Scientist: The target is a SocA-like Panacea domain antitoxin protein from Bacillales, or one domain of it: MVKAIEVANFLLNLSKPNTKESISNLKLQKLLYYVQGFHLAFYNDRLFEDDIQAWSHGPVVPDVYREFKGNSYRDIQPSPLIKESDLDRRKEDLIREVWEVFKGFDGKELEKMSHEETPWKNARGDLPEYASSMETIPIENIRDFFREEYVKN

The starting binder is a nanobody, numbered sequentially and not by an antibody scheme: QVQLQESGGGLVQAGGSLRLSCAASGGTDSIKVLAWFRQAPGKAREFAAGIGRRIRRTDYEDSVKGRFTISRDNAKNTMYLQMNSLKPEDTAVYYCAAAYEDDGSKWHLPENYDYWGKGTQVTVSS

Co-folded model of the target and the binder:
């Protein structure tokens, strides 16, 4: 089973700092949510084993967030020397496909998109939009939403 | 190669509805985005709505959001635009467009699209 940090490093190596195709920590968290959601929708299986939590600024994988917390708002630099992963070709192709669709959006745009989607909203319940929470977003809710909204005709 | 044929345009009273269709033929397996653009007299061609093929994200220009609904039938290689609550300012030639690449942040740009239909006239009278 793949860890989210391996997927995060793969995404970072696709990015282009100092352009619209850069990745901040905020954007990275949203991209992890989207690649997991599409993998669940297309293949009925997790891309990575880590849970996603419904933080105030959208879905977050906490261990990956903490890894890059030192970057603050800045672009995270790719690290091509970091050994990758047990990602097979199907998983890599999915990550590339999702990256191509979302690469031009910044973290705030992706945050807004995720705030309008039921996996995040339902895990927040009645909390105000920017209230603190660490509730885990149920994986089945992510899968079902992505199937209905992003895959079904 | 890829050919796009619009249909469903016409004359309708304000408040009415129309449904546009765009049939795609030719080498369509590589098409990742289908979109509707519109061009009113004297104006530039502008994005109205778009839909992804495999990743079926949708997006709408603000002035049509909530009134227009884009959909597609991948088995028929056909895209639809349901237009409700039509206004005189919706009067335009509506063009179907298709793109090989799906960069969601570029759907509004006409230069993102590789193929265009000939357009269908929609006229909304007062």
């Amino acid at each position: 089973m793949v860890k989210a940090i391996e997927v995060a490093n793969f995404l970072l190596n696709l990015s282009k700092p100092n352009t619209k195709e850069s990745i901040s920590n905020l954007k990275l968290q949203k991209l992890l949510y989207y690649v997991q959601g599409f993998h669940l929708a297309f293949y009925n299986d997790r891309l990575f084993e880590d849970d996603i939590q419904a933080w105030s600024h959208g879905p977050v994988v906490p261990d990956v967030y903490r890894e890059f917390k030192g970057n603050s708002y800045r672009d995270i630099q790719p690290s091509p020397l970091i050994k990758e992963s047990d990602l097979d070709r199907r998983k890599e192709d999915l990550i590339r496909e999702v990256w191509e669709v979302f690469k031009g959006f910044d973290g705030k745009e992706l945050e807004k998109m995720s705030h309008e989607e039921t996996p995040w909203k339902n895990a927040r319940g009645d909390l105000p939009e920017y209230a603190s929470s660490m509730e885990t977003i149920p994986i089945e809710n992510i899968r079902d939403f992505f199937r209905e909204e992003y895959v079904k005709n | 190669q890829v050919q796009l044929q619009e249909s469903g345009g016409g004359l309708v009273q304000a408040g009415g509805s129309l449904r546009l269709s765009c049939a795609a033929s030719g080498g369509t397996d590589s098409i990742k985005v289908l979109a509707w653009f519109r061009q009113a007299p004297g104006k530039a061609r502008e994005f109205a709505a778009g839909i992804g093929r495999r990743i079926r994200r949708t997006d709408y220009e603000d002035s049509v959001k909530g009134r227009f609904t884009i959909s597609r039938d991948n088995a028929k290689n056909t895209m639809y635009l349901q237009m409700n609550s039509l206004k005189p300012e919706d009067t335009a030639v509506y063009y179907c467009a298709a793109a090989y690449e799906d960069d969601g942040s570029k759907w509004h740009l006409p230069e993102n699209y590789d193929y265009w239909g000939k357009g269908t006239q929609v006229t909304v009278s007062s």

Where does it sit?

Colleague: On a mostly helical patch. Its structures and binding outcomes are all computed by modelling, never measured. In the binder's CDR2, R54 lies against target F42 and forms a salt bridge with E97, while I55 nestles among target F38, F42, E97, V98 and V101. Binder R56 hydrogen-bonds to the backbone of target Y150 and K152, and binder R57 rests on target F102, F105 and Y150. In CDR3, binder D102 and G104 make backbone hydrogen bonds with target V101, and binder S105 touches target G104 and F105. Each step edits the binder and is compared with the parent, the best design so far.

Scientist: How does R54M+I55L+R56N+G104L compare with the starting design?

Colleague: It is predicted to fall far short, with no reliable placement on the target. Methionine cannot keep the salt bridge to target E97, and leucine crowds a position that held only glycine, but no single edit can be blamed.

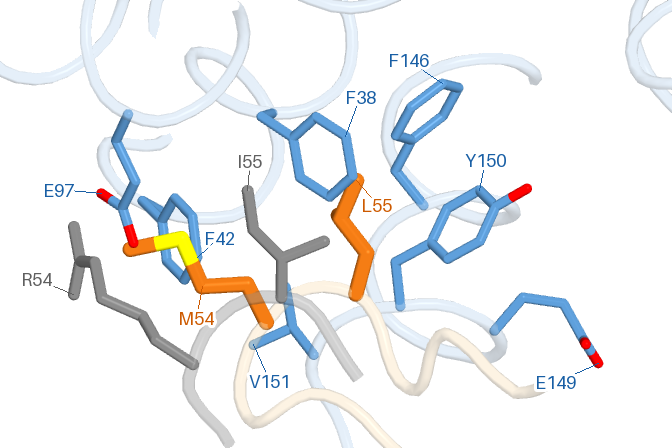
R54M and I55L overlaid on the parent's pose near target F38, F42 and E97, with old side chains gray, new ones orange and target residues blue. In every panel, a dashed line is a polar contact in that particular model; a bond that most other predictions lack is treated as absent in the text.

Scientist: Would I55R+R56P+G104S+S105E hurt how the binder sticks?

Colleague: Yes, it's predicted to hurt badly, and the docking becomes uncertain. Arginine brings a charge to the largely hydrophobic seat of binder I55. Proline has no backbone NH, which could disturb the pairing with target Y150.

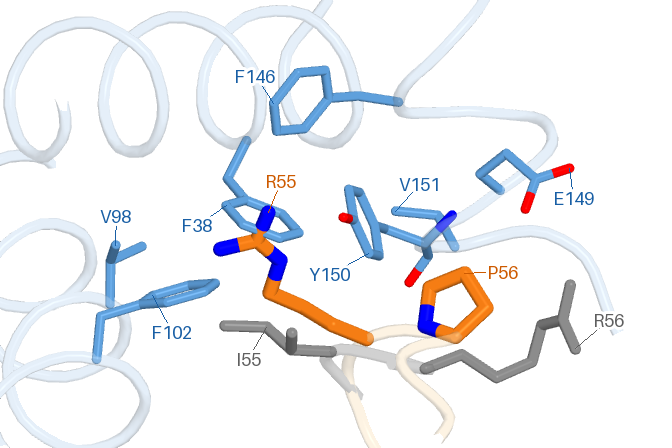
I55R and R56P overlaid on the parent's pose near target F38, V98 and Y150.

Scientist: Would R53V+D102S+G104A+N112Y bind weaker or stronger?

Colleague: Roughly equal in the prediction, so the parent stays. Binder A104 keeps its backbone bond to target V101 and adds contact with target F105. Binder S102 loses its own bond to V101, while binder D103 gains one to target E100, so gains and losses may cancel. Binder positions 53 and 112 make no lasting contact either way.

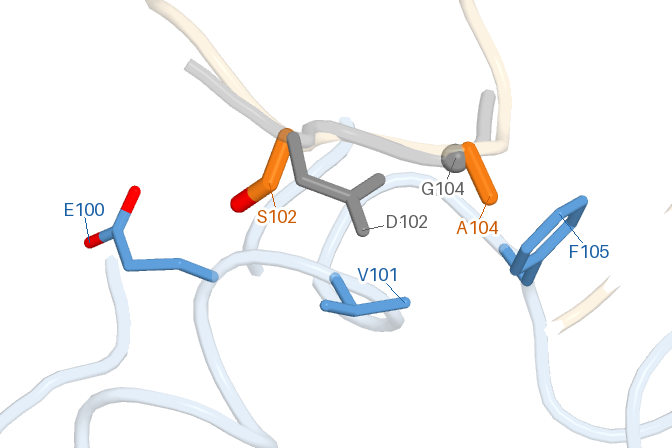
G104A and D102S with target E100, V101 and F105.

Scientist: Does D102A+D103N+E111D strengthen or weaken the complex?

Colleague: It is predicted to strengthen it, and this becomes the parent. Binder A102 gives up the backbone bond to target V101 but lies against both E100 and V101. Where binder D103 only grazed the target, N103 bonds to the backbone of target E100 and rests on K103. Removing two negative charges near E100 plausibly eases repulsion, though neither edit is isolated. Binder position 111 stays off the interface, and binder R72 gains a hydrogen bond to target N153.

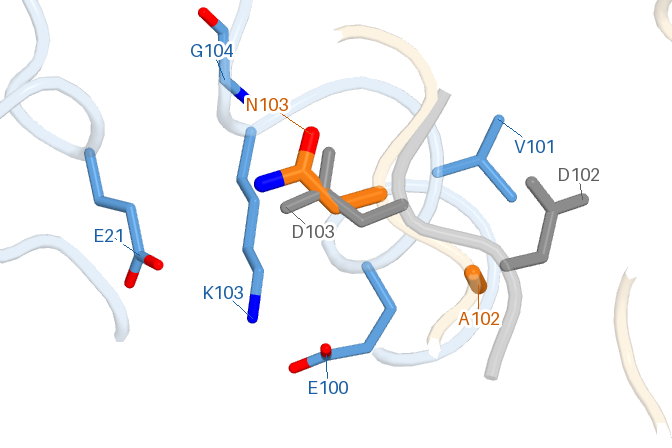
D103N and D102A with target E100, V101 and K103.

Scientist: Does R57S+A102R+N103P push affinity up or down?

Colleague: Far down, by prediction. Binder R57 covered target F105 and Y150, whereas the short serine only brushes target V101. Binder R102 still touches target E100 and V101, but P103 loses the bond to E100, and binder G104 loses its bond to V101. Both loops appear to give up part of their hold.

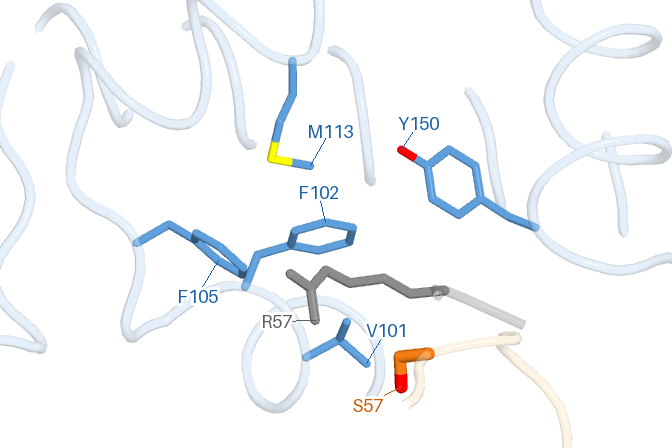
R57S with target V101, F105 and Y150.

Scientist: Does the binder do better with R54Y+R57S+N103L?

Colleague: No, the model rates it much worse and finds no convincing pose. Tyrosine cannot form a salt bridge with target E97, and serine again shortens the side chain that reached target Y150. Either could contribute, as could leucine beside the charged target K103.

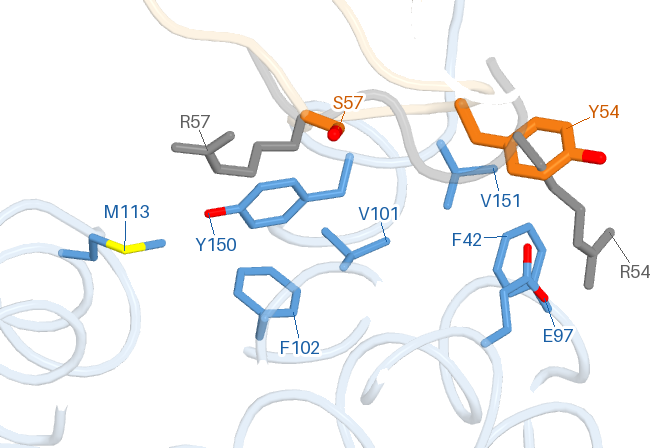
R54Y and R57S overlaid on the parent's pose near target F42, E97 and Y150.

Scientist: How does R54F+I55A+A102N+N103H measure up?

Colleague: It is expected to underperform the parent by a wide margin, without a settled pose. Phenylalanine might seem to suit target F42, but it forfeits the charge pairing with E97. Alanine also leaves much of the space of binder I55 empty.

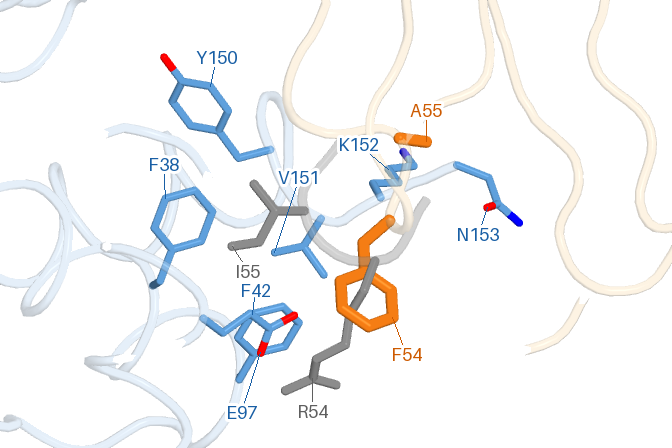
R54F and I55A overlaid on the parent's pose near target F38, F42 and E97.

Scientist: Would R53V+R57K+G104A+W107Y hurt binding?

Colleague: No, it's predicted to help, and it becomes the parent. Binder R57 lay on target F105 and Y150; lysine instead meets V101, F102, M113 and Y150, so its slim hydrocarbon stem may fit this hydrophobic patch better. Binder A104 covers target F105 while keeping its backbone bond to V101. Binder E101 also no longer sits close to the like-charged target E100, though binder R72 loses its bond to target N153.

Binder positions 53 and 107 have no stable contacts. R53V and G104A already appeared in a neutral step, which makes K57 a tempting explanation, but the accompanying edits differ.

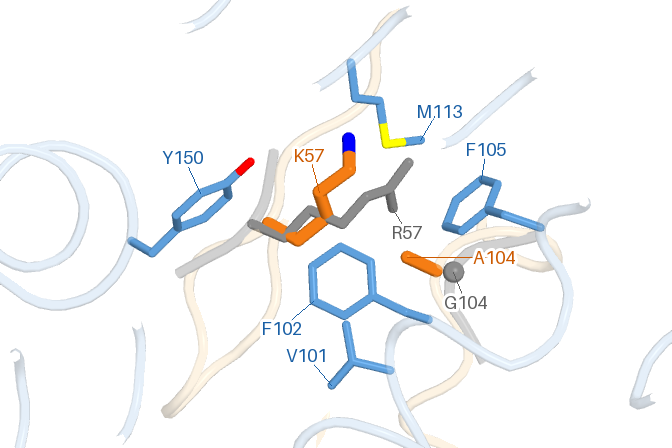
R57K and G104A with target V101, F102, F105, M113 and Y150.

Scientist: Would I55L+R56F+A102I+N103S bind weaker or stronger?

Colleague: Much weaker, the prediction says, with no dependable pose. Leucine is as hydrophobic as isoleucine but branches differently, which may matter between target F38 and V101. Phenylalanine also lacks the polar tip of binder R56, which lay by target K152.

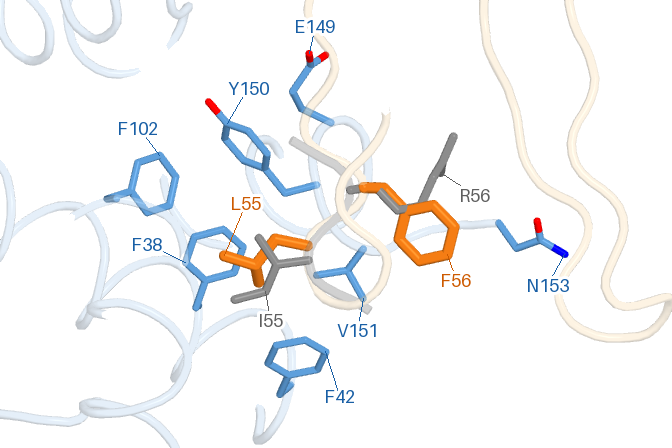
I55L and R56F overlaid on the parent's pose near target F38, F42 and Y150.

Scientist: Does R54V+N103R+A104E strengthen or weaken the complex?

Colleague: It weakens the modelled complex greatly, leaving its arrangement in doubt. Valine removes the salt bridge to target E97. Meanwhile, arginine brings a positive charge toward target K103, and glutamate replaces the methyl group that touched target F105. All are plausible costs.

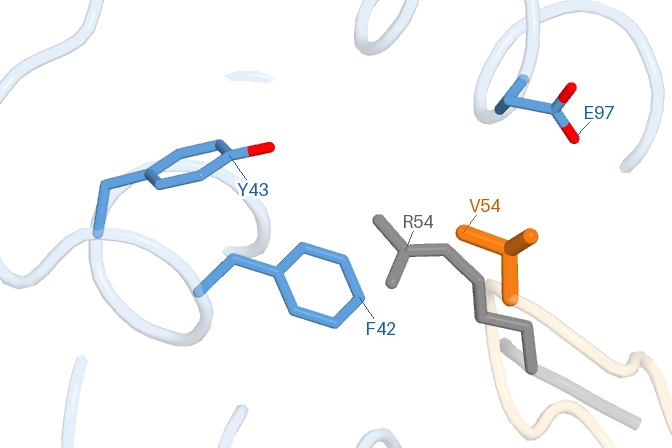
R54V with target F42, Y43 and E97.

Scientist: Which way does I55E+R56N+K57A+S105K move affinity?

Colleague: Steeply down in the prediction, and no clear pose emerges. Glutamate puts a negative charge among hydrophobic residues and beside target E97. Alanine at binder 57 is probably too short to reach target F102 and M113 as lysine did.

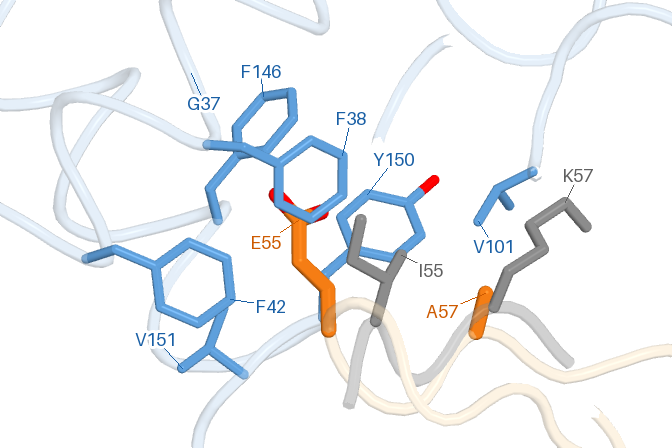
I55E and K57A overlaid on the parent's pose near target F38, F42 and Y150.

Scientist: Is binding better with R54K+I55K+R56V+E101D?

Colleague: No, it's computed to be far worse, with no trustworthy placement. Lysine keeps the charge at binder 54, but at 55 it adds one next to target F38 and V98. This step therefore cannot tell us whether lysine alone could serve target E97.

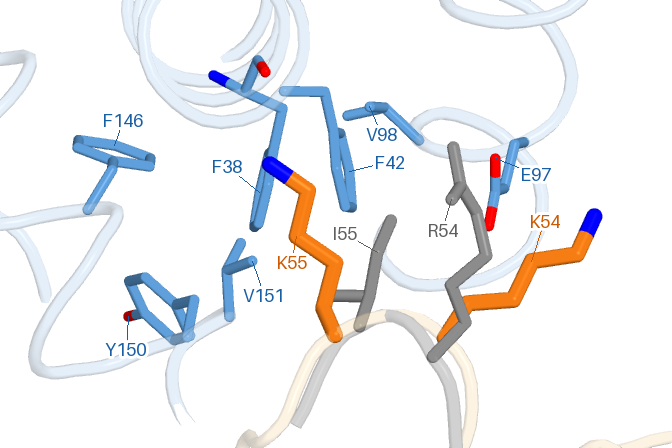
I55K and R54K overlaid on the parent's pose near target F38, E97 and V98.

Scientist: How does R54Q+I55H+E101Q+S105F fare against the parent?

Colleague: It is predicted to trail far behind, and its position is unresolved. Glutamine can hydrogen-bond but has no charge to offer target E97. Histidine is flatter and more polar than binder I55, probably a poor match for target V98 and V101.

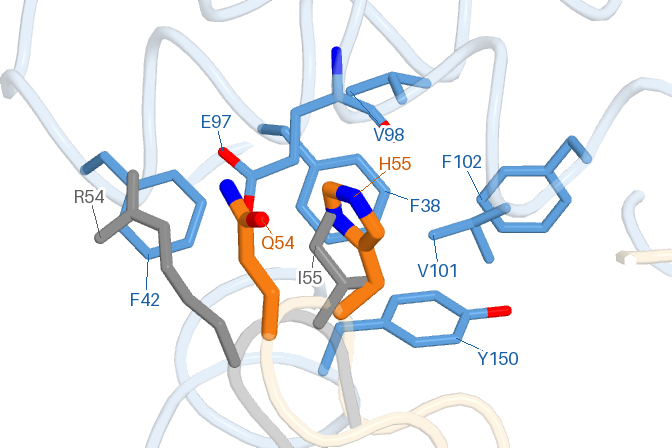
I55H and R54Q overlaid on the parent's pose near target F42, E97, V98 and V101.

Scientist: Would K57R+A102N+A104G+N112F hurt the interaction?

Colleague: Yes, it's predicted to hurt, though less severely. Binder R57 returns to target F105 and Y150, giving up V101, F102 and M113, and binder G104 loses the contact with F105. Binder N102 gains a backbone bond to target V101, but N103 loses its bond to target E100. Binder F112 stays clear of the target. This supports lysine and alanine together, without separating them from the other edits.

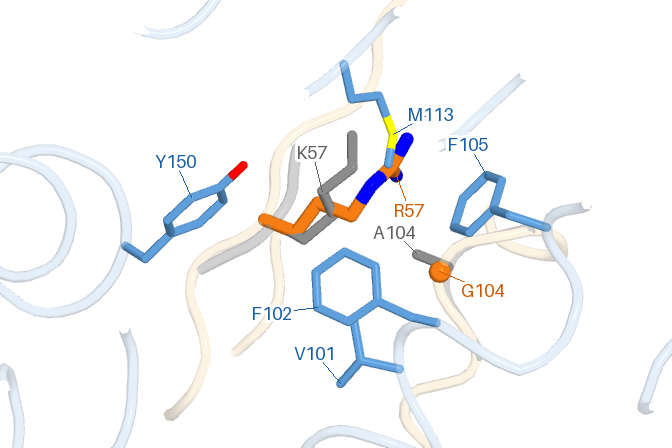
K57R and A104G with target V101, F102, F105, M113 and Y150.

Scientist: Would R54L+I55A+R56M+S105Q bind weaker or stronger?

Colleague: Far weaker, as modelled, with no firm pose. The CDR2 edits are all nonpolar, yet they remove the charge facing target E97, the bulk against F38 and the polar group near K152. Hydrophobicity alone does not seem to satisfy this site.

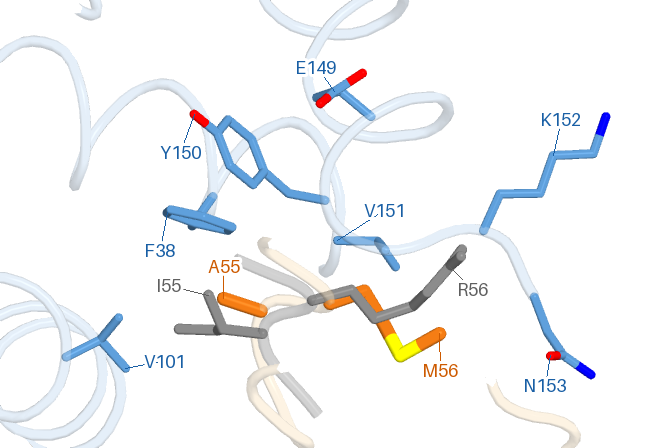
I55A and R56M overlaid on the parent's pose near target F38, Y150 and K152.

Scientist: Does I55V+K57G+E101Q+N103Y strengthen or weaken the complex?

Colleague: It is expected to weaken it sharply, and the model cannot place it with confidence. Valine trims binder I55 by only one carbon, but glycine removes the whole side chain that lay on target F102, M113 and Y150. Valine itself may not be the problem.

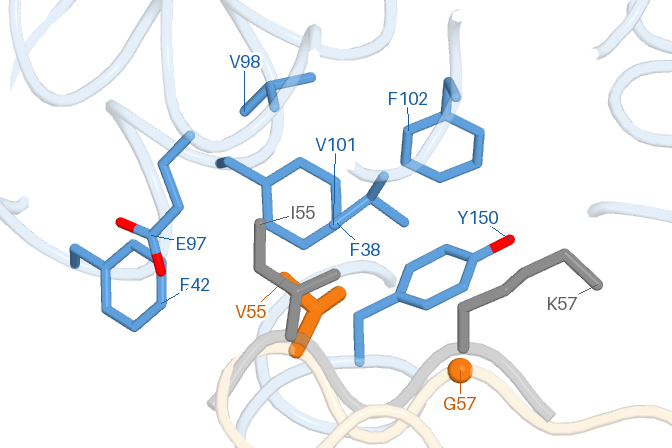
I55V and K57G overlaid on the parent's pose near target F38, V101, F102 and Y150.

Scientist: Does R54Y+I55L+E101D+N103S send affinity up or down?

Colleague: Well down, by prediction, again without a credible pose. Binder R56 and K57 remain but are not enough. Losing the salt bridge to target E97 and reshaping the side chain against F38 are likely causes, though the CDR3 edits may contribute.

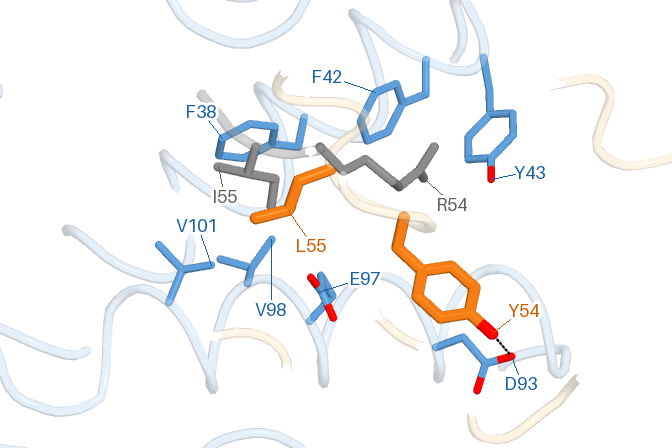
I55L and R54Y with target F38, F42, E97 and V101.

Scientist: Does the binder hold better with R54K+R56S+K57R?

Colleague: No, it's predicted to be much worse, and the binder shifts position. None of the edited residues keeps a lasting contact, and even the unchanged binder I55 leaves target F42 and E97. Keeping positive charges at binder 54 and 57 does not suffice when 56 is also shortened.

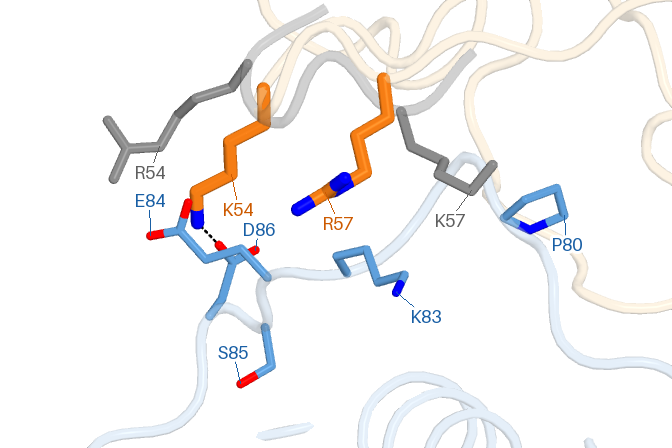
K57R and R54K, with the parent overlaid on the variant's pose near target K83, E84, S85 and D86.

Scientist: Which design comes out best overall?

Colleague: The one carrying D102A+D103N+E111D and R53V+R57K+G104A+W107Y. It is predicted to bind far better than the start, with a confidently modelled interface: QVQLQESGGGLVQAGGSLRLSCAASGGTDSIKVLAWFRQAPGKAREFAAGIGVRIRKTDYEDSVKGRFTISRDNAKNTMYLQMNSLKPEDTAVYYCAAAYEANASKYHLPDNYDYWGKGTQVTVSS

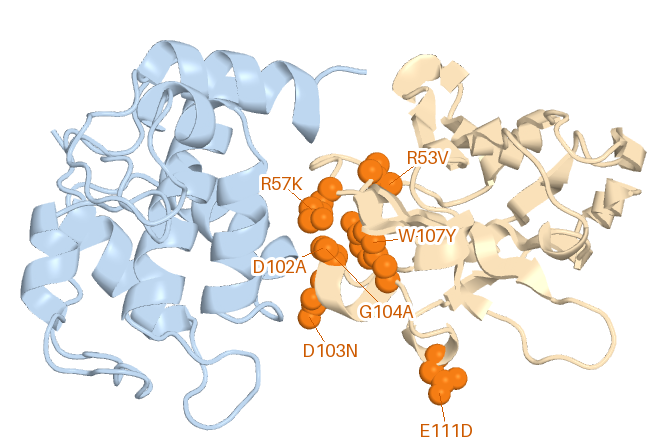
The whole final complex, with the target pale blue, the binder pale orange and side chains that differ from the start as orange spheres.

Scientist: So what does this target want from a binder?

Colleague: The predictions favor a CDR2 with R54 for the salt bridge to target E97, I55 to fill the space among target F38, F42, V98 and V101, and R56 along target Y150 and K152. Every variant altering one of these fares far worse, though always with other edits alongside. Binder 57 seems to need a long side chain, preferably lysine, against target F102, M113 and Y150.

In CDR3 they favor modest, uncharged residues: binder A102 against target E100 and V101, binder N103 and A104 pairing with the backbone of those two, and binder A104 and S105 against target F105. They argue against losing the charge at binder 54, putting a charge at 55, shortening 57, or placing acidic side chains beside target E100.